Mutations in a minibinder directed at a ClbS/DfsB family protein

This site on a ClbS/DfsB family four-helix bundle protein from Ktedonobacteria mixes aromatic rings with charges of both signs, spread over helices and loops. A binder must cover nonpolar surface while compensating any charged groups it removes from water. Everything said here about binding, structures and outcomes alike, comes from computational prediction rather than measurement.

Target sequence: MPSEQHFSRQELLAALEQGWKHYLPQVTKLSEEEQMRFAQEQGYPRVQDLLVHIFTWWERSMQRTSWLLSNPPLPPAQDHPLFGKSIDEWNAEAIAHYQHWTQADVEAKFATTLETLESFLKDLPETALDQERIQFWMCVETMDHYEEHRPPNELLPM

Starting binder, 89 residues: MSEAYKKILKYIKKFKDTNFENEELREEAKKELSKIDPDEIYSFLLLVKDINDKEAKKLIKKLVGLRAASYKSKRLRNFIYRKINEILQ

Co-folded model of the target and the binder:
Amino acid sequence: MPSEQHFSRQELLAALEQGWKHYLPQVTKLSEEEQMRFAQEQGYPRVQDLLVHIFTWWERSMQRTSWLLSNPPLPPAQDHPLFGKSIDEWNAEAIAHYQHWTQADVEAKFATTLETLESFLKDLPETALDQERIQFWMCVETMDHYEEHRPPNELLPM
Amino acid sequence: MSEAYKKILKYIKKFKDTNFENEELREEAKKELSKIDPDEIYSFLLLVKDINDKEAKKLIKKLVGLRAASYKSKRLRNFIYRKINEILQ
Repeated sequence: MPSEQHFSRQELLAALEQGWKHYLPQVTKLSEEEQMRFAQEQGYPRVQDLLVHIFTWWERSMQRTSWLLSNPPLPPAQDHPLFGKSIDEWNAEAIAHYQHWTQADVEAKFATTLETLESFLKDLPETALDQERIQFWMCVETMDHYEEHRPPNELLPM
Repeated sequence: MSEAYKKILKYIKKFKDTNFENEELREEAKKELSKIDPDEIYSFLLLVKDINDKEAKKLIKKLVGLRAASYKSKRLRNFIYRKINEILQ
């Protein structure tokens, strides 16, 4: 059966360069009201909540990839901390953890986590991307998740 | 037992006594199953791959299919559909 398109490490890094690396600058040039509208149209009360959602999924997917690189027994244990939480549990815990951070601190964390993701991909062996689940999560975080949250220049201010 | 496993078993029981055509129950199931992480769905399918109960297998395929349909991402939907076909037949 044909599988989904395979993306090389170089292609994933190019996706970061063309997408996520431009995201925060495009958000921060919006006014506070425009940032709030941009986030609320995606279901987030504040723009920092949207940013937290994005970078904590990068963290989750890097942790999953690291776990998969150890060639663990599959399926994972039913109480595994990365695989046992629902999407809603992970999202709610992420928001709660950062809820008292300033927007500036959240923006800084977003930027450093993006640098971490880029370094993670640069250090990832090309053969790791032959593992279907690693390929899947790295593609999701670099491309699909970016498309889901479209940068603000596609959501012009009123 | 994982929350995905518990939720799927719950809806297997509920649908065994009713037709899968119960729209209200399907919408409840879709909402609750949409909370399950995609890797947890994959792990669940591996756990039940050798199930002998033909009716339970059909129902599992339908319930996991409802979960896949809730994804906005085509990559996520296709991943789950492919795993259903590969693992459960």

All mutations are in the binder. Each mutant is made from, and compared with, the parent, meaning the best design so far. Its mutations carry forward only if it becomes the new parent.

1. The mutant with p.Met1Tyr, p.Ser73Asp and p.Phe79Tyr ranks far worse than the starting design. In the parent, Met1 makes a backbone hydrogen bond to target Gln78, Ser73 hydrogen-bonds to target Asp144, and Phe79 lies against target Phe136. The mutant cannot be placed reliably. Repulsion between its Asp73 and target Asp144 is plausible, but no mutation is tested alone.

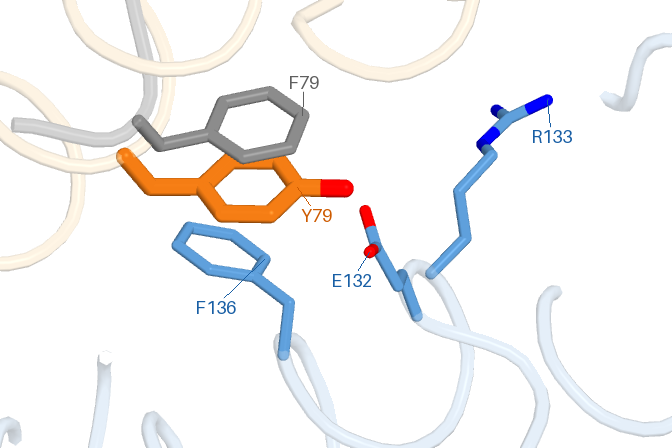
Binder p.Phe79Tyr, with the old side chain gray, the new one orange, and target Glu132, Arg133 and Phe136 blue. Throughout, dashed lines are the polar contacts of just the one model drawn; the discussion ignores those that don't recur across predictions.

2. Combining p.Lys13Glu, p.Leu76Phe and p.Arg82Lys is superior by the score and gives a new parent. In binder helix 5, Leu76 meets only target Phe136, whereas Phe76 also reaches Trp137 and Val140. Binder Lys82 keeps the salt bridge to target Glu132 and adds one to Glu4. Position 13 makes no lasting contact, and binder Asp39 loses touch with target Phe83. Broader nonpolar coverage and the added charge pair may both help.

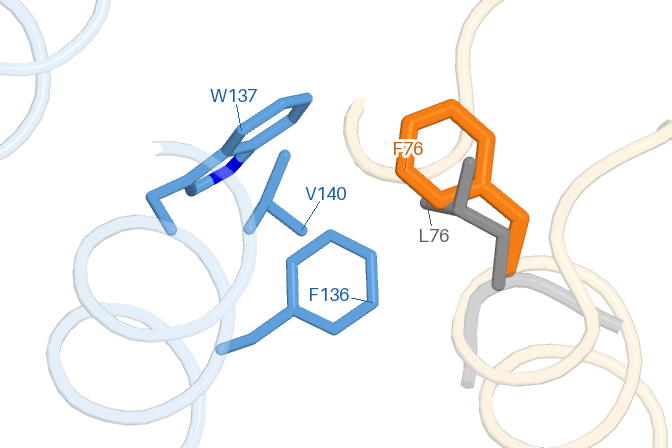
Mutation p.Leu76Phe beside target Phe136, Trp137 and Val140.

3. With p.Glu3Lys, p.Ala4Leu and p.Lys35Arg, the design ranks better and becomes the parent. In a binder loop, Arg35 retains lysine's backbone hydrogen bond with target Ile87 and contact with Asp88, adding packing against the former and a salt bridge to the latter. In helix 1, Leu4 reaches target Gly84 and Lys85, which alanine does not, while position 3 gives up a faint contact with Gly84. A closer fit to this target loop may explain the gain.

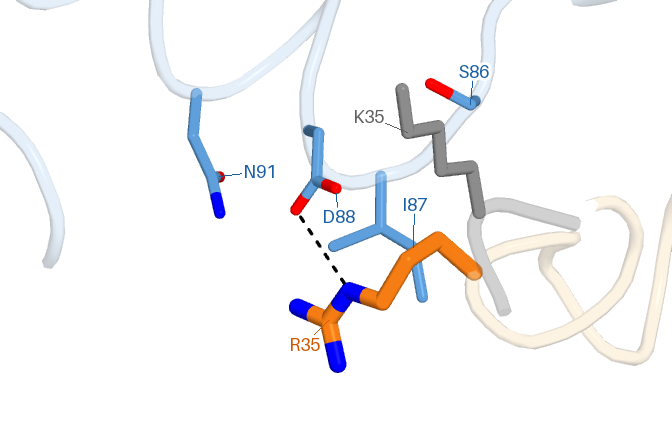
Mutation p.Lys35Arg with target Ser86, Ile87, Asp88 and Asn91.

4. The pair p.Ser73Asn and p.Phe79Tyr ranks better, and both carry forward. Where the parent's Ser73 only grazes target Asp144, the longer Asn73 rests against it and forms a hydrogen bond. Binder Tyr79 adds target Arg133 to the ring's contacts with Glu132 and Phe136. Either change could outweigh the loss of a hydrogen bond from binder Glu40 to the backbone of target Gly84.

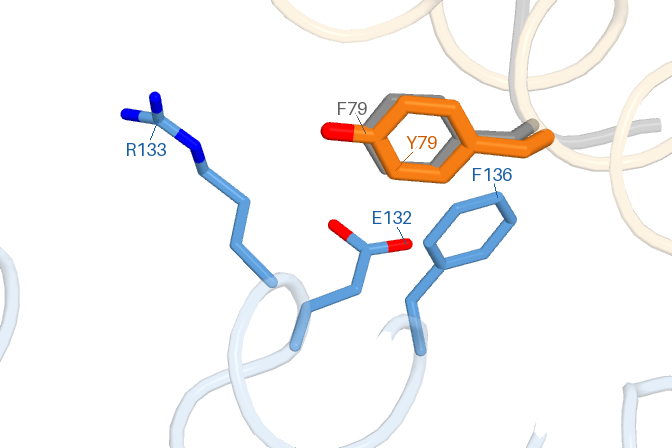
Mutation p.Phe79Tyr near target Glu132, Arg133 and Phe136.

5. A mutant bearing p.Arg35Lys, p.Asp39Asn and p.Arg75Tyr is far inferior by the score. No dependable complex is predicted. The parent's Asp39, in helix 3, pairs with target Arg64 and Arg133, its Arg75 pairs with target Asp144, and its Arg35 contacts target Ile87 and Asp88. Neutral residues at 39 and 75 cannot form salt bridges, a likely cost.

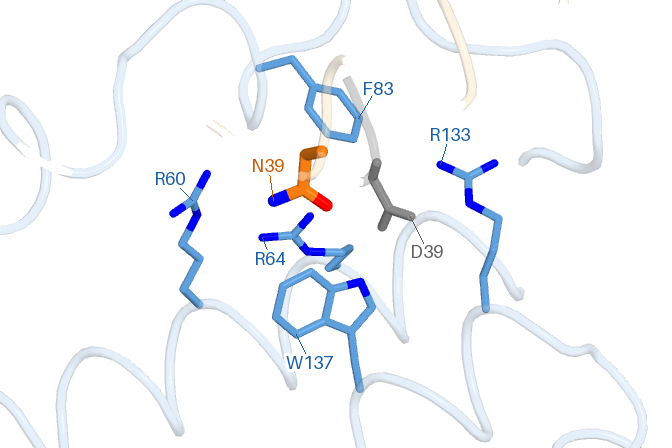
Mutation p.Asp39Asn, laid onto the parent's pose, with target Arg60, Arg64, Arg133 and Trp137.

6. Together, the reversions p.Arg35Lys, p.Asn73Ser and p.Phe76Leu rank far worse. Binder Lys35 keeps its backbone hydrogen bond but leaves target Asp88, binder Ser73 scarcely reaches target Asp144, and binder Leu76 loses target Trp137 and Val140. New packing between binder Asp39 and target Arg133 apparently cannot compensate for these smaller side chains.

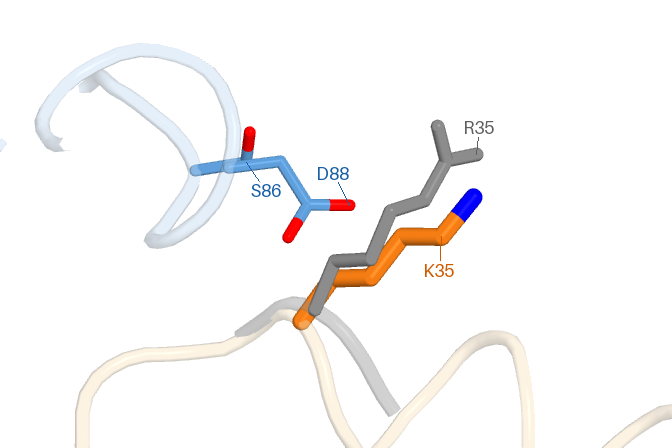
Mutation p.Arg35Lys beside target Ser86 and Asp88.

7. Introducing p.Tyr79Phe and p.Ile80Phe makes the design inferior by the score. Without its hydroxyl, ring 79 keeps target Glu132 and Phe136 but loses Arg133, and neither residue at 80 engages the target consistently. Elsewhere, binder Asp39 gains packing with target Arg64, while binder Arg35 and Pro38 lose it with target Asp88 and Phe136, respectively. The cost may therefore be spread across the interface.

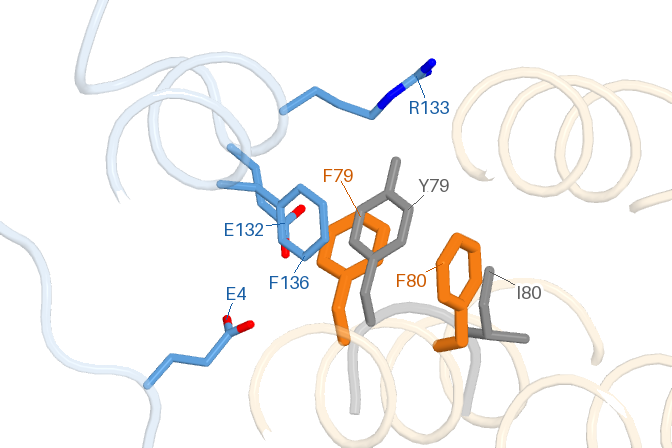
Mutations p.Tyr79Phe and p.Ile80Phe with target Glu4, Glu132, Arg133 and Phe136.

8. The mutant with p.Lys3Arg and p.Asp39Lys ranks far worse. Its position on the target is uncertain. The parent's Lys3 has no stable partner, but its Asp39 bridges target Arg64 and Arg133 and hydrogen-bonds to Trp137. Placing a positive charge beside those arginines is the likelier cause.

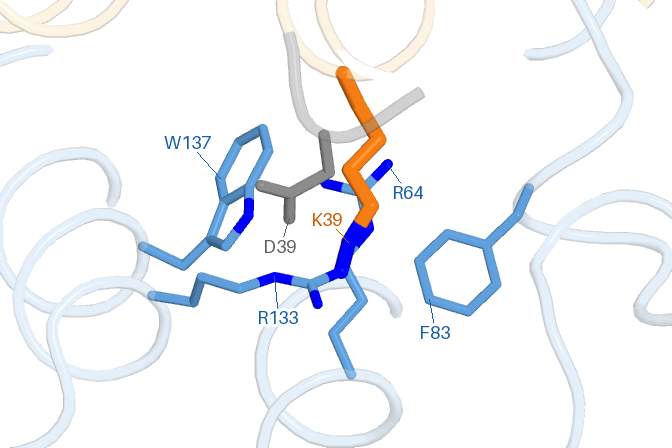
Mutation p.Asp39Lys among target Arg64, Phe83, Arg133 and Trp137.

9. With p.Lys3Glu and p.Asn73Ser, the design ranks worse. Neither residue at binder position 3 holds a contact, whereas shortening residue 73 removes its hydrogen bond and packing with target Asp144. This suggests that the amide's reach matters, although the charge reversal at 3 could also contribute.

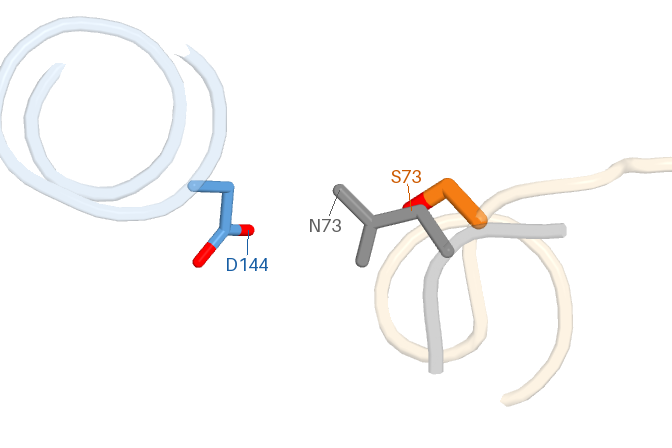
Mutation p.Asn73Ser beside target Asp144.

10. The combination of p.Glu40Trp, p.Phe76Trp and p.Tyr79Pro is far inferior by the score. It yields no trustworthy arrangement. The parent's Phe76 and Tyr79 cover the surface around target Phe136, and its Glu40 skims target Phe83, Gly84 and Lys85. Proline removes an aromatic ring and may distort helix 5, while either tryptophan may crowd the interface.

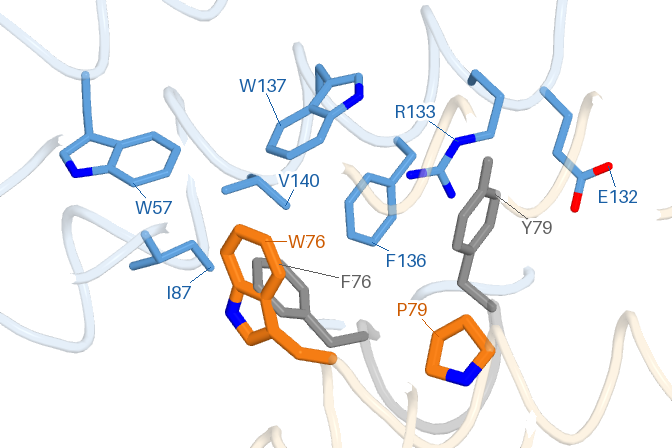
Mutations p.Phe76Trp and p.Tyr79Pro with target Glu132, Arg133, Phe136, Trp137 and Val140.

11. A mutant carrying p.Ile36Val, p.Pro38Arg and p.Leu46Phe ranks far worse. The prediction leaves its placement unresolved. In the parent, Pro38 sits against target Phe136 and Trp137, binder Ile36 brushes target Ile87, and binder Leu46 has no persistent contact. A long, charged arginine may suit the aromatic patch poorly, though its effect is not isolated.

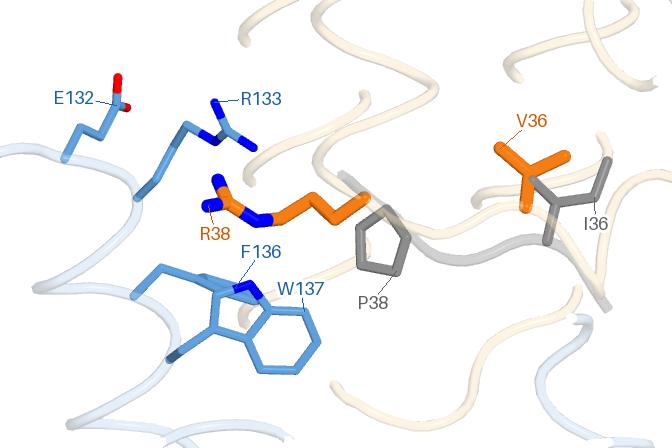
Mutations p.Pro38Arg and p.Ile36Val with target Glu132, Arg133, Phe136 and Trp137.

12. Applying p.Lys3Glu, p.Thr18Val and p.Glu40Ile leaves the design far inferior by the score. Binder Ile40 replaces glutamate's marginal contacts with packing against target His80 and Phe83. Binder Glu3 newly meets that phenylalanine too, while position 18 stays unengaged. However, the binder shifts, and its Arg35 loses the backbone hydrogen bond with target Ile87 and contact with Asp88, which may outweigh the additions.

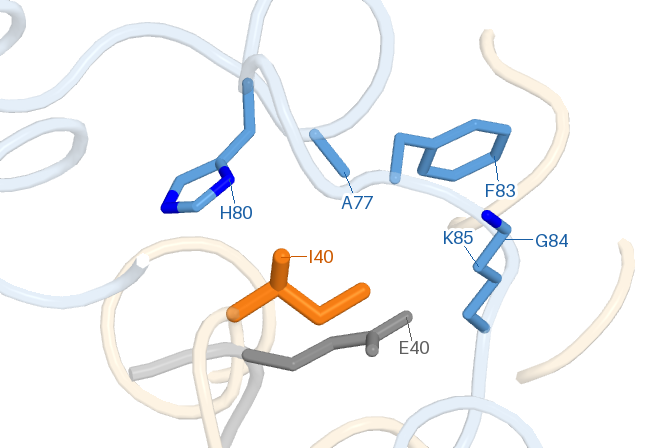
Mutation p.Glu40Ile near target His80, Phe83, Gly84 and Lys85.

13. The pair p.Arg35Lys and p.Tyr79Phe ranks worse. Binder residue 35 keeps its backbone bond with target Ile87 but no longer rests on Asp88, and binder residue 79 loses target Arg133. Both mutations are conservative, yet each trims a contact, and either could account for the decline.

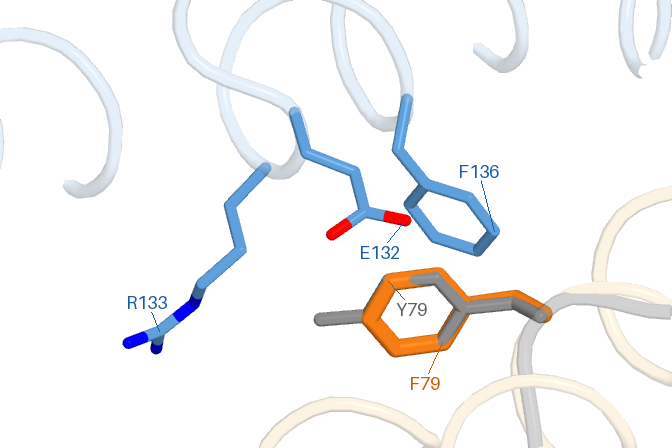
Mutation p.Tyr79Phe with target Glu132, Arg133 and Phe136.

14. With p.Glu40Phe and p.Tyr42Phe, the mutant is inferior by the score. In helix 3, Phe40 lies against target Gln78, abandoning glutamate's light contacts around target Phe83. Binder residue 42 meets target Arg133 with or without its hydroxyl. These contacts do not clearly explain the result.

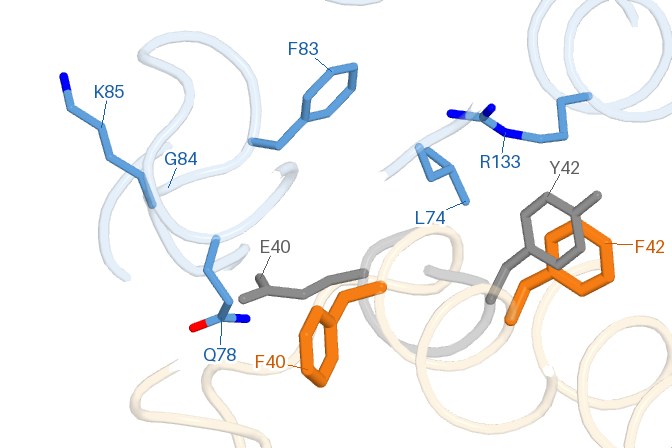
Mutations p.Glu40Phe and p.Tyr42Phe with target Gln78, Phe83 and Arg133.

15. Combining p.Pro38Met, p.Ser43Val and p.Arg75Phe gives a mutant that ranks far worse. No reliable binding geometry emerges. The parent's Arg75 lies along target Phe136 and Cys139 while pairing with Asp144, and phenylalanine cannot supply that charge. Replacing binder Pro38 on the aromatic patch may also hurt, as may altering Ser43, which lightly touches target Pro75 and Pro76.

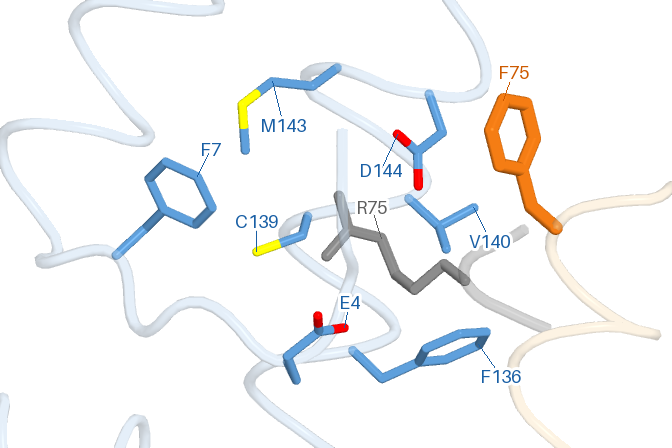
Mutation p.Arg75Phe among target Phe136, Cys139, Val140, Met143 and Asp144.

16. The mutant with p.Glu40Ile and p.Tyr79Phe is superior by the score and becomes the parent. Binder Ile40 settles against target Phe83, which glutamate only skims, while binder Phe79 gives up target Arg133. Because p.Tyr79Phe also occurs in the inferior mutants 7 and 13, the new nonpolar contact is the likelier benefit. Mutant 12 also contains Ile40, however, so any benefit seems to depend on the accompanying mutations.

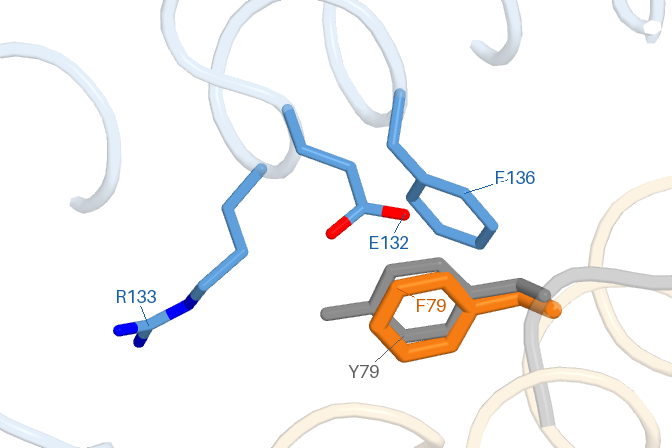
Mutation p.Tyr79Phe beside target Glu132, Arg133 and Phe136.

17. Together, p.Ser2Tyr, p.Asp37Met and p.Lys72Ala rank far worse. The mutant cannot be positioned with confidence. In the parent's loops, Ser2 meets target Gln78, Lys72 grazes target Glu148, and Asp37 pairs with target Arg64 while touching Trp137. Methionine cannot preserve that salt bridge, which is plausibly the main loss.

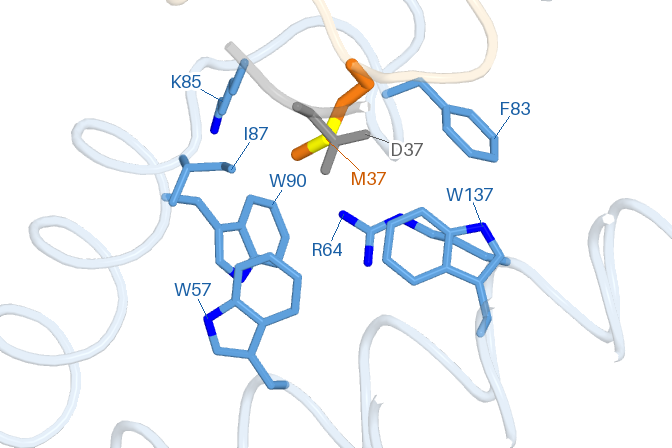
Mutation p.Asp37Met with target Trp57, Arg64, Phe83, Ile87 and Trp137.

18. The pair p.Ser2Tyr and p.Asn73His is inferior by the score. Binder Tyr2 extends serine's contact with target Gln78 to Pro75, Pro76 and Phe83, and hydrogen-bonds to the Pro76 backbone. Binder His73 touches target Asp144 and Glu148, but the hydrogen bond moves from the former to the latter. Losing the bond to Asp144 may matter, although the broader contacts leave the outcome largely unexplained.

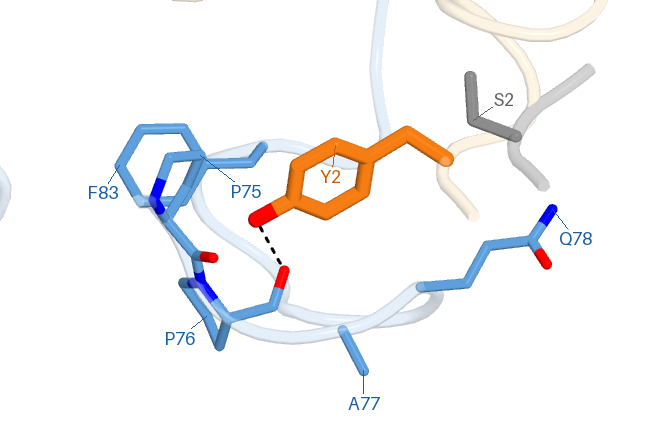
Mutation p.Ser2Tyr near target Pro75, Pro76, Gln78 and Phe83.

Mutant 16 is the best design overall. It ranks far better than the start, and its interface is predicted with confidence. It carries p.Glu3Lys, p.Ala4Leu, p.Lys13Glu, p.Lys35Arg, p.Glu40Ile, p.Ser73Asn, p.Leu76Phe and p.Arg82Lys, with position 79 back at phenylalanine.

Final sequence: MSKLYKKILKYIEKFKDTNFENEELREEAKKELSRIDPDIIYSFLLLVKDINDKEAKKLIKKLVGLRAASYKNKRFRNFIYKKINEILQ

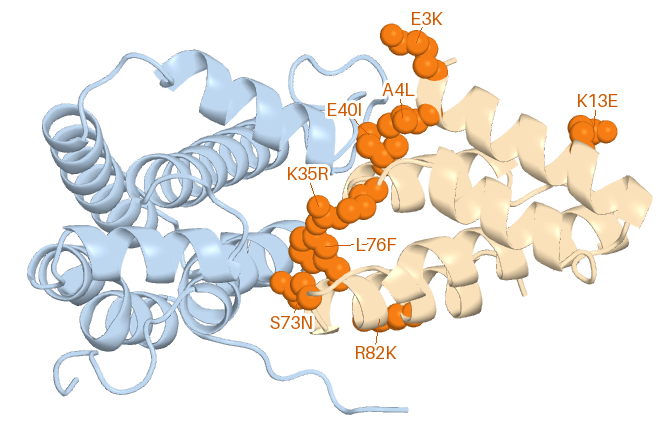
The final complex, with the target pale blue, the binder pale orange, and side chains that differ from the start as orange spheres.

The predictions favor a binder that covers the target's aromatic patch and matches the charges around it. Binder Pro38 and Phe76 cover target Phe136 and Trp137, with the phenylalanine also reaching Val140. An aromatic ring at binder position 79 extends this cover, and both phenylalanine and tyrosine appear in improved designs. Acidic binder residues at 37 and 39 pair with target Arg64, the latter also with Arg133. Binder Arg75 pairs with target Asp144, and binder Lys82 and Lys83 with target Glu132.

At the edges, the favored binder residues are Arg35, bonded through its backbone to target Ile87 and reaching Asp88; Asn73, hydrogen-bonded to target Asp144; and the aliphatic Leu4 and Ile40, against the target loop from Phe83 to Ser86. The predictions disfavor mutants that remove or reverse the charges at 37, 39 or 75, replace Pro38 with a long side chain, put proline in helix 5, or pull residue 35 from its backbone partner. Extra contact alone does not ensure a better rank. Since every mutant combines mutations, these preferences for individual positions remain inferences.